A nanobody against a CheC-like protein

Our target is a CheC-like domain-containing protein from Pseudomonadota, possibly just one domain of it: MANKIQISELQSDAITELLNIGMGHAASSLSNMVGSEVKLSIPSIELLSRAEAARRISIDPYRRVAAIRQRFYGPFWGDALLLLPQDKSLELVRILVKEEAPLEMLMALEQDALTEIGNVILGCCLGSFGNILAHEITSELPVFLTGSAIEILLGNNHSHSSDDIVMFLRMDFILQAKDIEGYVAFILEIASIDKFKAKVDEYFGLS

Our starting binder is this nanobody: EVQLVESGGGVVQPGGSLRLSCVASRITYRLTGMAWYRQTPGNQRDWLATITSNGVTAYADSVKGRFTVSRDNAKNTVYLQMNSLRPEDTALYYCRDVIRDYWGQGTLVTVSS

Predicted structure:
């Protein structure tokens, strides 16, 4: 079925390579922080509504998610996100704390822990994207969020429409031996998609 | 190579008060969730209190009501106010950046008559 906005096979391969490089650096940094090997999925690249993107993050619409969201700007723009199911987020906090801690202490530290992980991971990814595409990418301070996946992707009270089409770039990560899974995602709004594609084409010589 | 630096320790009589401070050695280092611990000779470090970057606090039962953890983010400083001190509070007191696992060298508190 034809799409109004399309990504060529060459563009898809180039974007996949960009994600693999950025996420490889991020995974190495996360492995060092947690002292455990991190495995990455094959990147996915989809043109979806925000509602459909939320379903890709969580099949269970009632499962709570903890997230770091970071708006970025440059020759293209969007949101970078680090997301985990909230129960797995708290397990990650326990690993970082490196000692037994009461649940209420772990819950209180969740924001601090995810913000630090998000700074490292999203910073690595956005830094790699800027280096590879030879353009400066800047970002806002990260925002810690909890809720359902749809609540996180739509923002509070009409920041975005669930029907808006976005480019949804996702890679899953798994901390081996700990059974902790999470996601790194990049969401580009429709106005940004063509600018992003143009920069990818320019760098990879596809134009 | 961030070093946390505790200060404010000393000798105080039972029932007295002290306020400990913890700062980072580098101005650009932003403190995250911070905690206070103490250690007596021959024992493991005991957790006392935690304060998150946004001000949420938690306390060990042994110090609840006597100790108060606070922070001043503009000064990048965390405090431990210790009131109603007892001889068993005599220990070396450490601050820790809980997420990054950095520790200070400690400041000695002695409570004796």
């Amino acid at each position: 079925m034809a799409n109004k906005i399309q990504i060529s096979e060459l563009q898809s391969d180039a974007i996949t390579e960009l994600l693999n490089i950025g996420m490889g650096h991020a995974a190495s940094s996360l492995s060092n922080m947690v002292g455990s090997e991190v495995k990455l999925s094959i990147p996915s690249i989809e043109l979806l509504s925000r509602a459909e993107a939320a379903r890709r993050i969580s099949i269970d619409p009632y499962r709570r998610v903890a997230a770091i969201r970071q708006r970025f700007y440059g020759p293209f723009w969007g949101d970078a996100l680090l997301l985990l199911p909230q129960d797995k987020s708290l397990e990650l906090v326990r690993i970082l704390v490196k000692e037994e801690a009461p649940l209420e202490m772990l819950m209180a530290l969740e924001q601090d822990a995810l913000t630090e992980i998000g700074n490292v991971i999203l910073g690595c990814c956005l830094g790699s994207f800027g280096n590879i595409l030879a353009h400066e990418i800047t970002s806002e301070l990260p925002v810690f969020l909890t809720g359902s996946a749809i609540e996180i992707l739509l923002g509070n009270n009409h920041s975005h429409s669930s029907d808006d089409i976005v480019m949804f770039l996702r890679m899953d990560f798994i901390l081996q031996a700990k059974d902790i899974e999470g996601y790194v995602a990049f969401i580009l709004e429709i106005a940004s998609i063509d600018k992003f594609k143009a920069k990818v084409d320019e760098y990879f010589g596809l134009s | 190579e961030v070093q946390l630096v505790e200060s404010g320790g000393g000798v105080v009589q039972p029932g007295g008060s002290l306020r400990l401070s913890c700062v980072a050695s580098r101005i650009t280092y932003r403190l995250t969730g911070m905690a206070w611990y103490r250690q007596t000779p021959g024992n493991q470090r005991d957790w006392l209190a935690t304060i998150t970057s946004n001000g949420v606090t938690a306390y060990a039962d042994s110090v609840k009501g006597r100790f108060t953890v606070s922070r001043d983010n503009a000064k990048n400083t965390v405090y431990l106010q210790m009131n109603s001190l007892r001889p068993e509070d005599t220990a070396l007191y450490y601050c820790r950046d809980v997420i990054r696992d950095y520790w200070g060298q400690g400041t000695l508190v002695t409570v004796s008559s």

The site is mostly helical. There the target offers nonpolar Leu96, Val97, Met105, Ala108, Leu109 and Ala113, alongside Glu104, Gln111, Asp112 and Glu116, while a loop supplies Lys98, Glu99 and Pro102. Both chains are numbered sequentially, without an antibody numbering scheme. Every structure, gain, loss and tie we discuss is computed rather than measured.

Each variant is built on the baseline, the best design so far, and compared with it. Mutations always refer to the binder.

1. We begin with R100L in CDR3, and predicted binding is unchanged. The binder's Arg100 forms a salt bridge with target Glu116, whereas leucine simply rests against it. Binder Thr32 also reaches Glu116, while contacts with target Met105 and Val97 slip elsewhere. The bridge appears replaceable, but we keep the starting design.

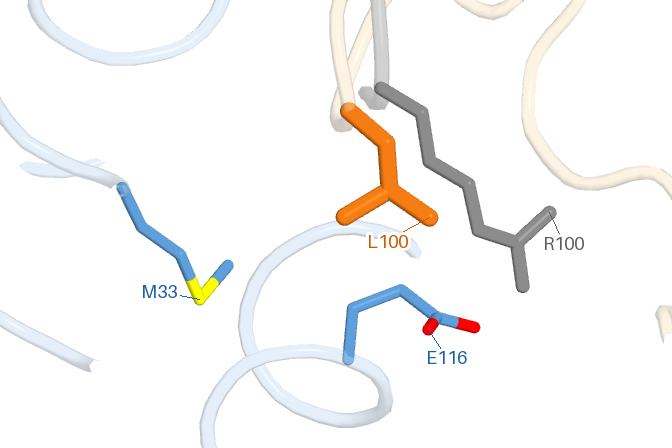
R100L beside target Met33 and Glu116, with the old side chain gray, the new one orange and target residues blue. The close-ups each come from a single predicted structure, whose polar contacts are dashed; only those that persist from model to model count as bonds in the text.

2. With T52L in CDR2, predicted binding is far weaker. The binder's Thr52 sits against target Ala108, but with leucine the complex cannot be modelled reliably. Leucine's shape may suit this spot poorly, though we have no trustworthy contacts to show why.

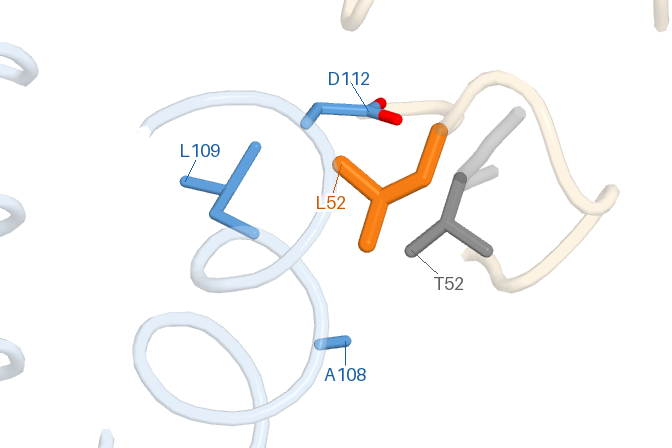
T52L with target Ala108, Leu109 and Asp112.

3. At the same position, T52A gives a better predicted binder. Alanine retains the contact with target Ala108, so threonine's hydroxyl and branch seem unnecessary, and a lone methyl group may settle more easily against the helix. This variant becomes the baseline.

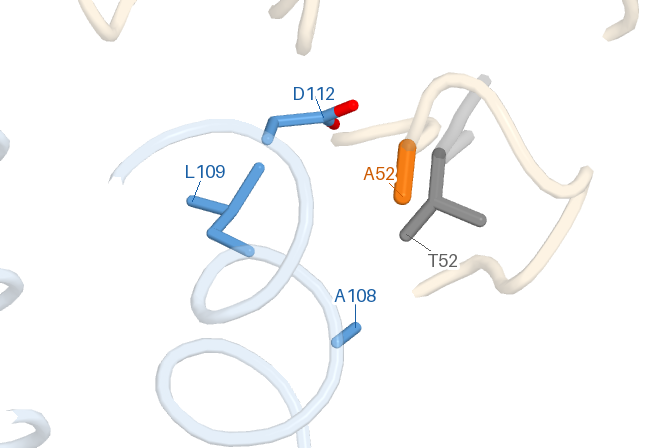
T52A with target Ala108, Leu109 and Asp112.

4. Next, G33S/A58T/D101S is predicted to bind more weakly. In CDR1, serine still touches target Asp112 but loses the backbone hydrogen bond that glycine makes. In CDR2, position 58 shifts from target Met105 to Glu104, and in CDR3, Ser101 gives up the salt bridge to target Lys98. The lost polar contacts could matter, but we cannot apportion the cost.

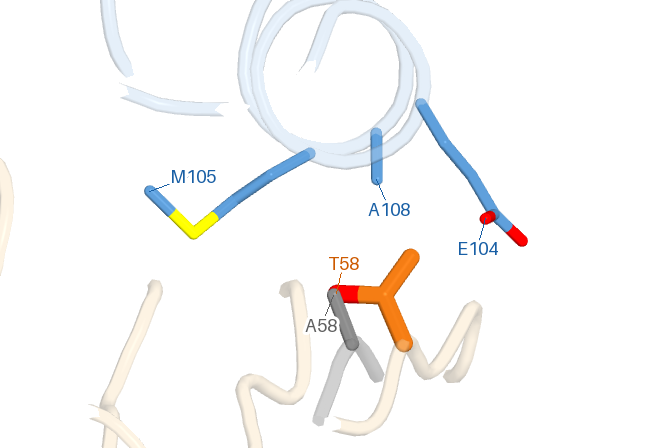
A58T with target Glu104, Met105 and Ala108.

5. T50I leaves predicted binding about the same. Like threonine, isoleucine at this CDR2 position lies against target Met105 and Leu109, and binder Ile99 picks up target Leu96. The nonpolar patch seems to accept either branched side chain, and Thr50 stays.

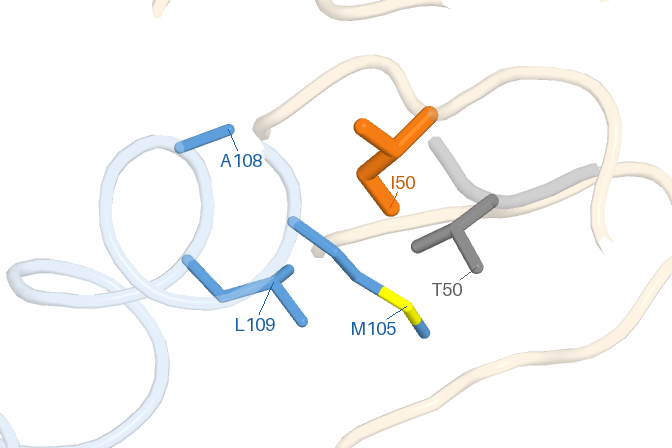
T50I with target Met105, Ala108 and Leu109.

6. T50E/V56R/R100G is predicted to destabilize the complex greatly. Binder Glu50 keeps target Met105 but loses Leu109, Arg56 takes over valine's contact with target Ala108, and Gly100 loses both packing and charge pairing with target Glu116. Placing charges against nonpolar surface is a plausible cost, although no mutation is tested separately.

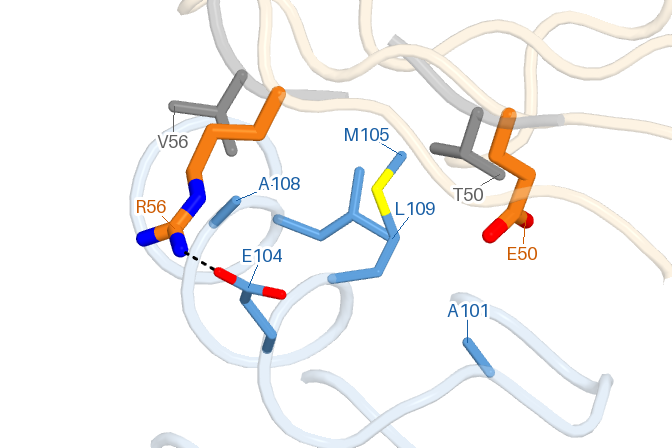
T50E/V56R with target Ala101, Glu104, Met105, Ala108 and Leu109.

7. For V56I/R96T/D101A, predicted binding is essentially unchanged. Binder Ile56 still meets target Ala108, but CDR3 loses Arg96's hydrogen bond to the target's Val97 backbone and Asp101's bridge to target Lys98. Framework Tyr37 moves its hydrogen bond from target Glu99 to the Glu100 backbone and touches Met105. Binder Asn54 bonds to target Gln111, while Ile99 leaves target Asp112. The new contacts may offset the losses.

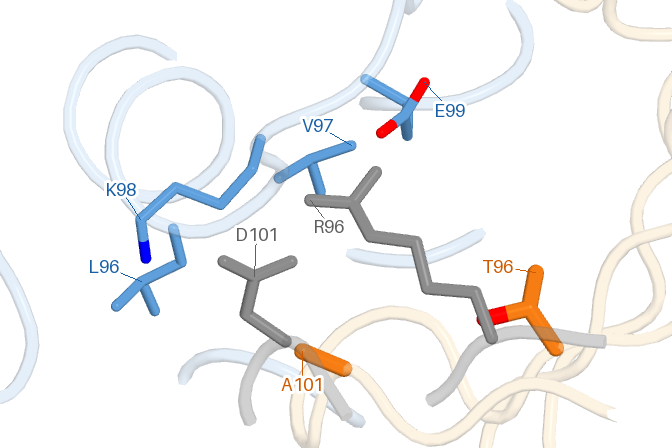
R96T/D101A with target Leu96, Val97, Lys98 and Glu99.

8. A52E/V56G/D101N also has little effect on predicted binding. Where alanine touches only target Ala108, binder Glu52 adds Leu109, Gln111 and Asp112 and hydrogen bonds to the backbone of target residues 110 to 112. That puts it near Asp112's like charge, however. Binder Gly56 loses Ala108, Asn101 only grazes target Lys98, and Asn54 again bonds to target Gln111. So position 52 can hold a longer side chain in this combination, perhaps because polar bonds compensate. The baseline remains T52A.

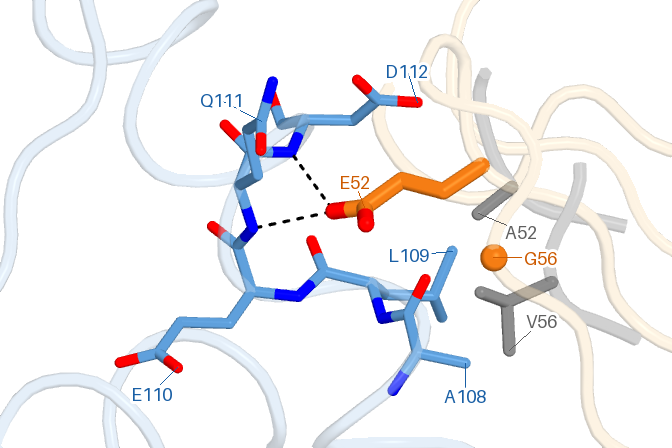
A52E/V56G with target Ala108, Leu109, Glu110, Gln111 and Asp112.

9. A58L/R96V/D101E is a poorer predicted binder. Binder Leu58 adds target Glu104 to its Met105 contact, and Glu101 preserves the bridge to target Lys98, while Val96 loses the bond to the target's Val97 backbone. Variant 7 tolerates that loss, so these contacts do not fully explain the decline.

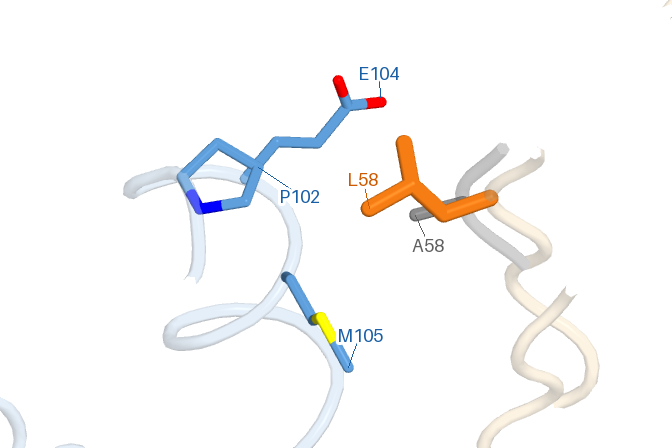
A58L with target Pro102, Glu104 and Met105.

10. With T50V/A58P/I99Y, predicted binding is sharply reduced. Binder Val50 keeps threonine's partners, and Pro58 trades target Met105 for Glu104 and Ala108. In CDR3, tyrosine retains target Asp112 and Ala113, leaves Glu116, adds Leu96 and Leu109, and bonds to the Leu109 and Ala113 backbone. Binder Arg30 even gains a bridge to Glu116. These added contacts do not account for the result; the bulky ring or rigid proline may strain the fit.

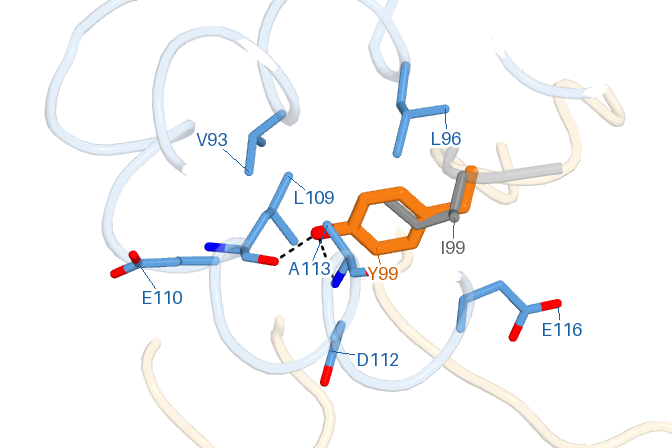
I99Y with target Val93, Leu96, Leu109, Glu110, Asp112, Ala113 and Glu116.

11. R100K is predicted to bind about as tightly as the baseline. Lysine touches target Glu116 without arginine's salt bridge, and binder Val98 loses target Val97. As with leucine, the bridge looks dispensable, though nothing is gained by replacing Arg100.

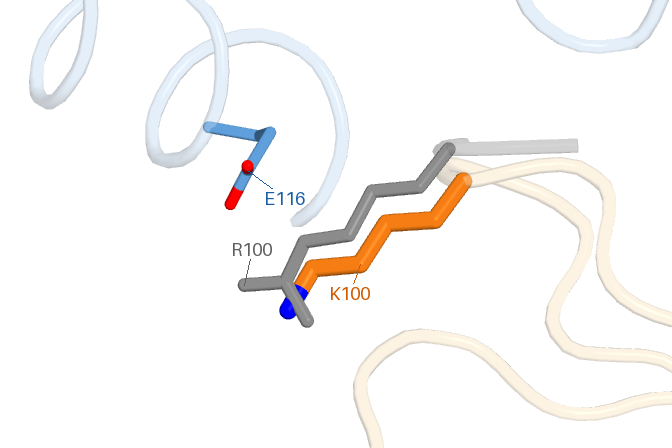
R100K with target Glu116.

12. Predicted binding is weaker for S53R/V98Y/R100K. In CDR2, Arg53 keeps its backbone hydrogen bond to target Asp112, but swaps serine's side-chain bond for a bridge to target Glu116. Binder Lys100 leaves Glu116 and just brushes target Met33, while Thr32 touches Glu116. In CDR3, Tyr98 extends beyond target Val97 to Leu109 and Glu99, hydrogen bonding to the latter. Since R100K alone is neutral, suspicion falls on the other mutations or the combination.

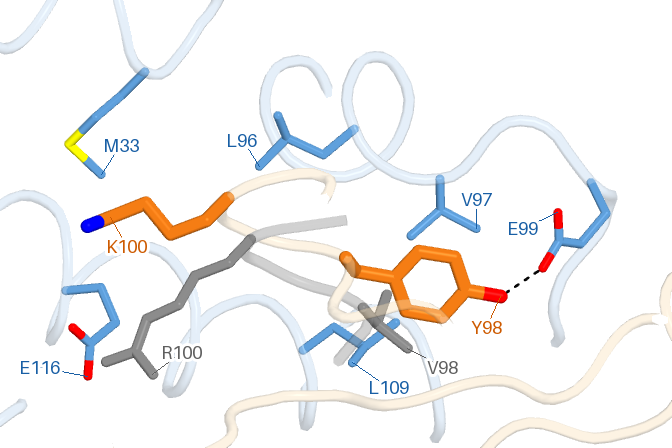
V98Y/R100K with target Met33, Leu96, Val97, Glu99, Leu109 and Glu116.

13. A58M makes no appreciable difference to predicted binding. Methionine keeps alanine's contact with target Met105 and stretches to Ala101 and Pro102. There seems to be room for a flexible side chain, with little reward for filling it, so Ala58 stays.

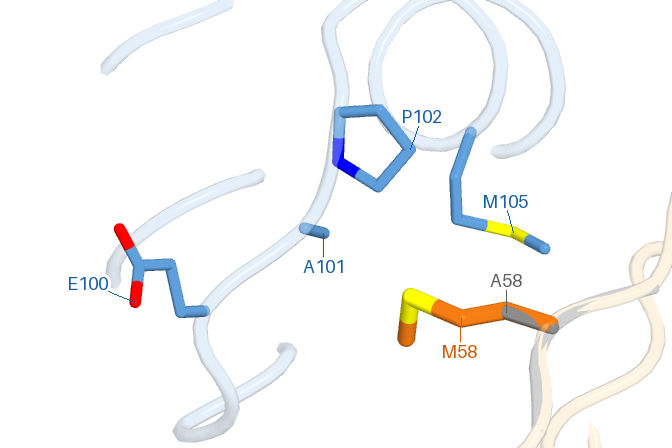
A58M with target Glu100, Ala101, Pro102 and Met105, the old binder overlaid on the new pose.

14. A52N/R96F/D101Q is predicted to destabilize the complex. Binder Asn52 replaces packing on target Ala108 with a bond to its backbone, and Phe96 makes no lasting contact. Binder Gln101 bonds to the target's Leu96 and Val97 backbone and touches Lys98 without a salt bridge. Although binder Asn54 bonds to target Gln111, Tyr37 loses target Glu99 and Val56 loses Ala108. These scattered losses may outweigh the new bonds.

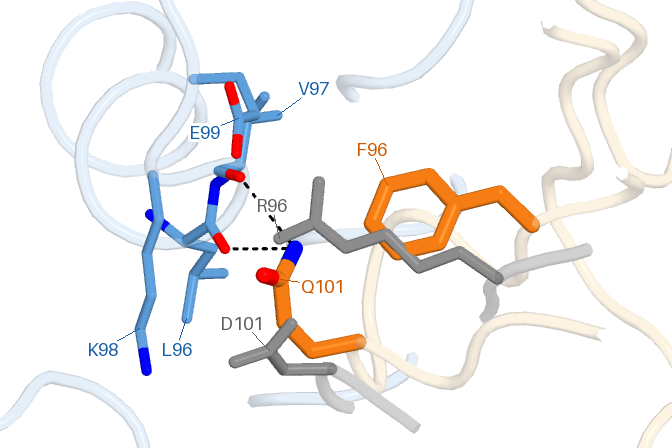
R96F/D101Q with target Leu96, Val97, Lys98 and Glu99.

15. On its own, V98Y gives a poorer predicted binder. Valine touches target Val97, while tyrosine adds Met105, Leu109 and a hydrogen bond to Glu99. Binder Tyr29 also meets target Thr115. The contacts offer no obvious penalty, but both tyrosine variants fare worse, suggesting that this nonpolar patch prefers compact valine.

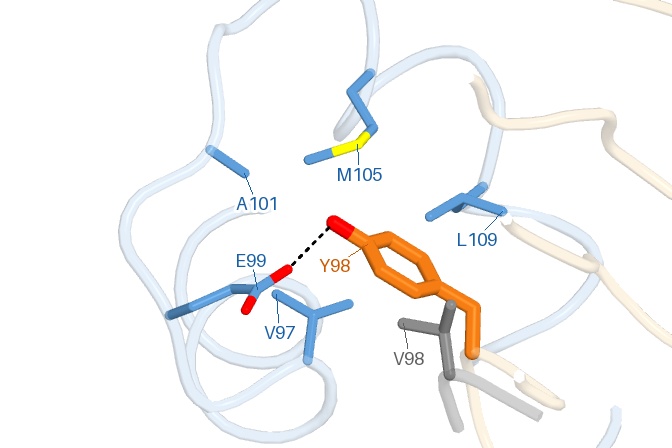
V98Y with target Val97, Glu99, Ala101, Met105 and Leu109.

16. With S53T/N54T/G55L in CDR2, predicted binding is stronger. Binder Thr53 preserves both of serine's hydrogen bonds to target Asp112 and adds packing against it. Thr54 rests on target Gln111, which asparagine only skims, while Leu55, like glycine, stays clear of the target. A snugger fit or altered loop shape may help, but no single mutation can take the credit. This becomes the baseline.

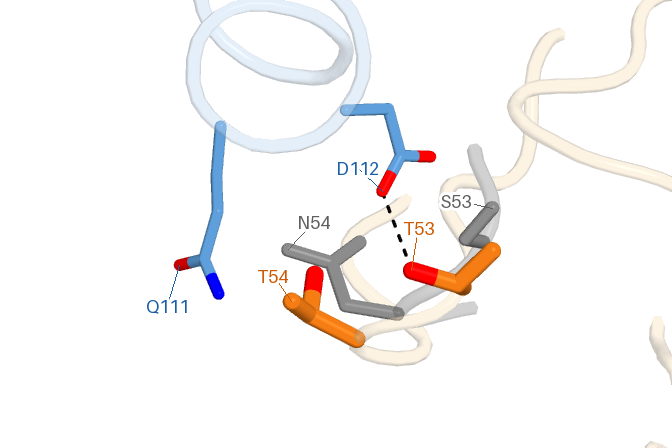
S53T/N54T with target Gln111 and Asp112.

The best design overall carries T52A/S53T/N54T/G55L. It is predicted to bind far more tightly than the start, with moderate confidence in the modelled interface: EVQLVESGGGVVQPGGSLRLSCVASRITYRLTGMAWYRQTPGNQRDWLATIATTLVTAYADSVKGRFTVSRDNAKNTVYLQMNSLRPEDTALYYCRDVIRDYWGQGTLVTVSS

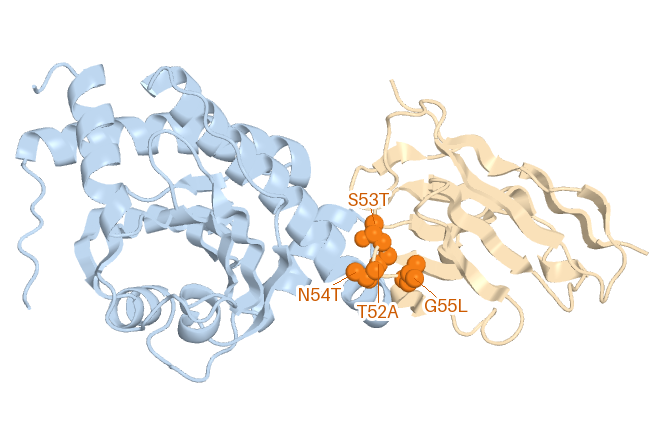
The final complex, with the target pale blue, the binder pale orange and the changed side chains as orange spheres.

So what does this target want? The predictions favor compact, uncharged side chains on its nonpolar patch: binder Thr50 or isoleucine over Met105 and Leu109, Val56 against Ala108, and Val98 across Val97, Met105 and Leu109. Framework Trp47 covers target Pro102 and Met105, and binder Ile99 spans target Leu96, Asp112, Ala113 and Glu116. Alanine is favored at binder position 52.

Around that patch, the favored design hydrogen bonds to target Asp112 through the Gly33 backbone and Thr53, and sets Thr54 against target Gln111. Binder Tyr37 and Arg96 engage target Glu99, though some of these polar contacts can be traded away. The salt bridges from binder positions 100 and 101 appear optional.

The predictions argue against leucine at binder position 52 and tyrosine at 98. Less certainly, because they occur only in combinations, they disfavor a charge at 50 or 56, proline at 58 and tyrosine at 99. On this surface, additional contacts alone do not make a better predicted binder.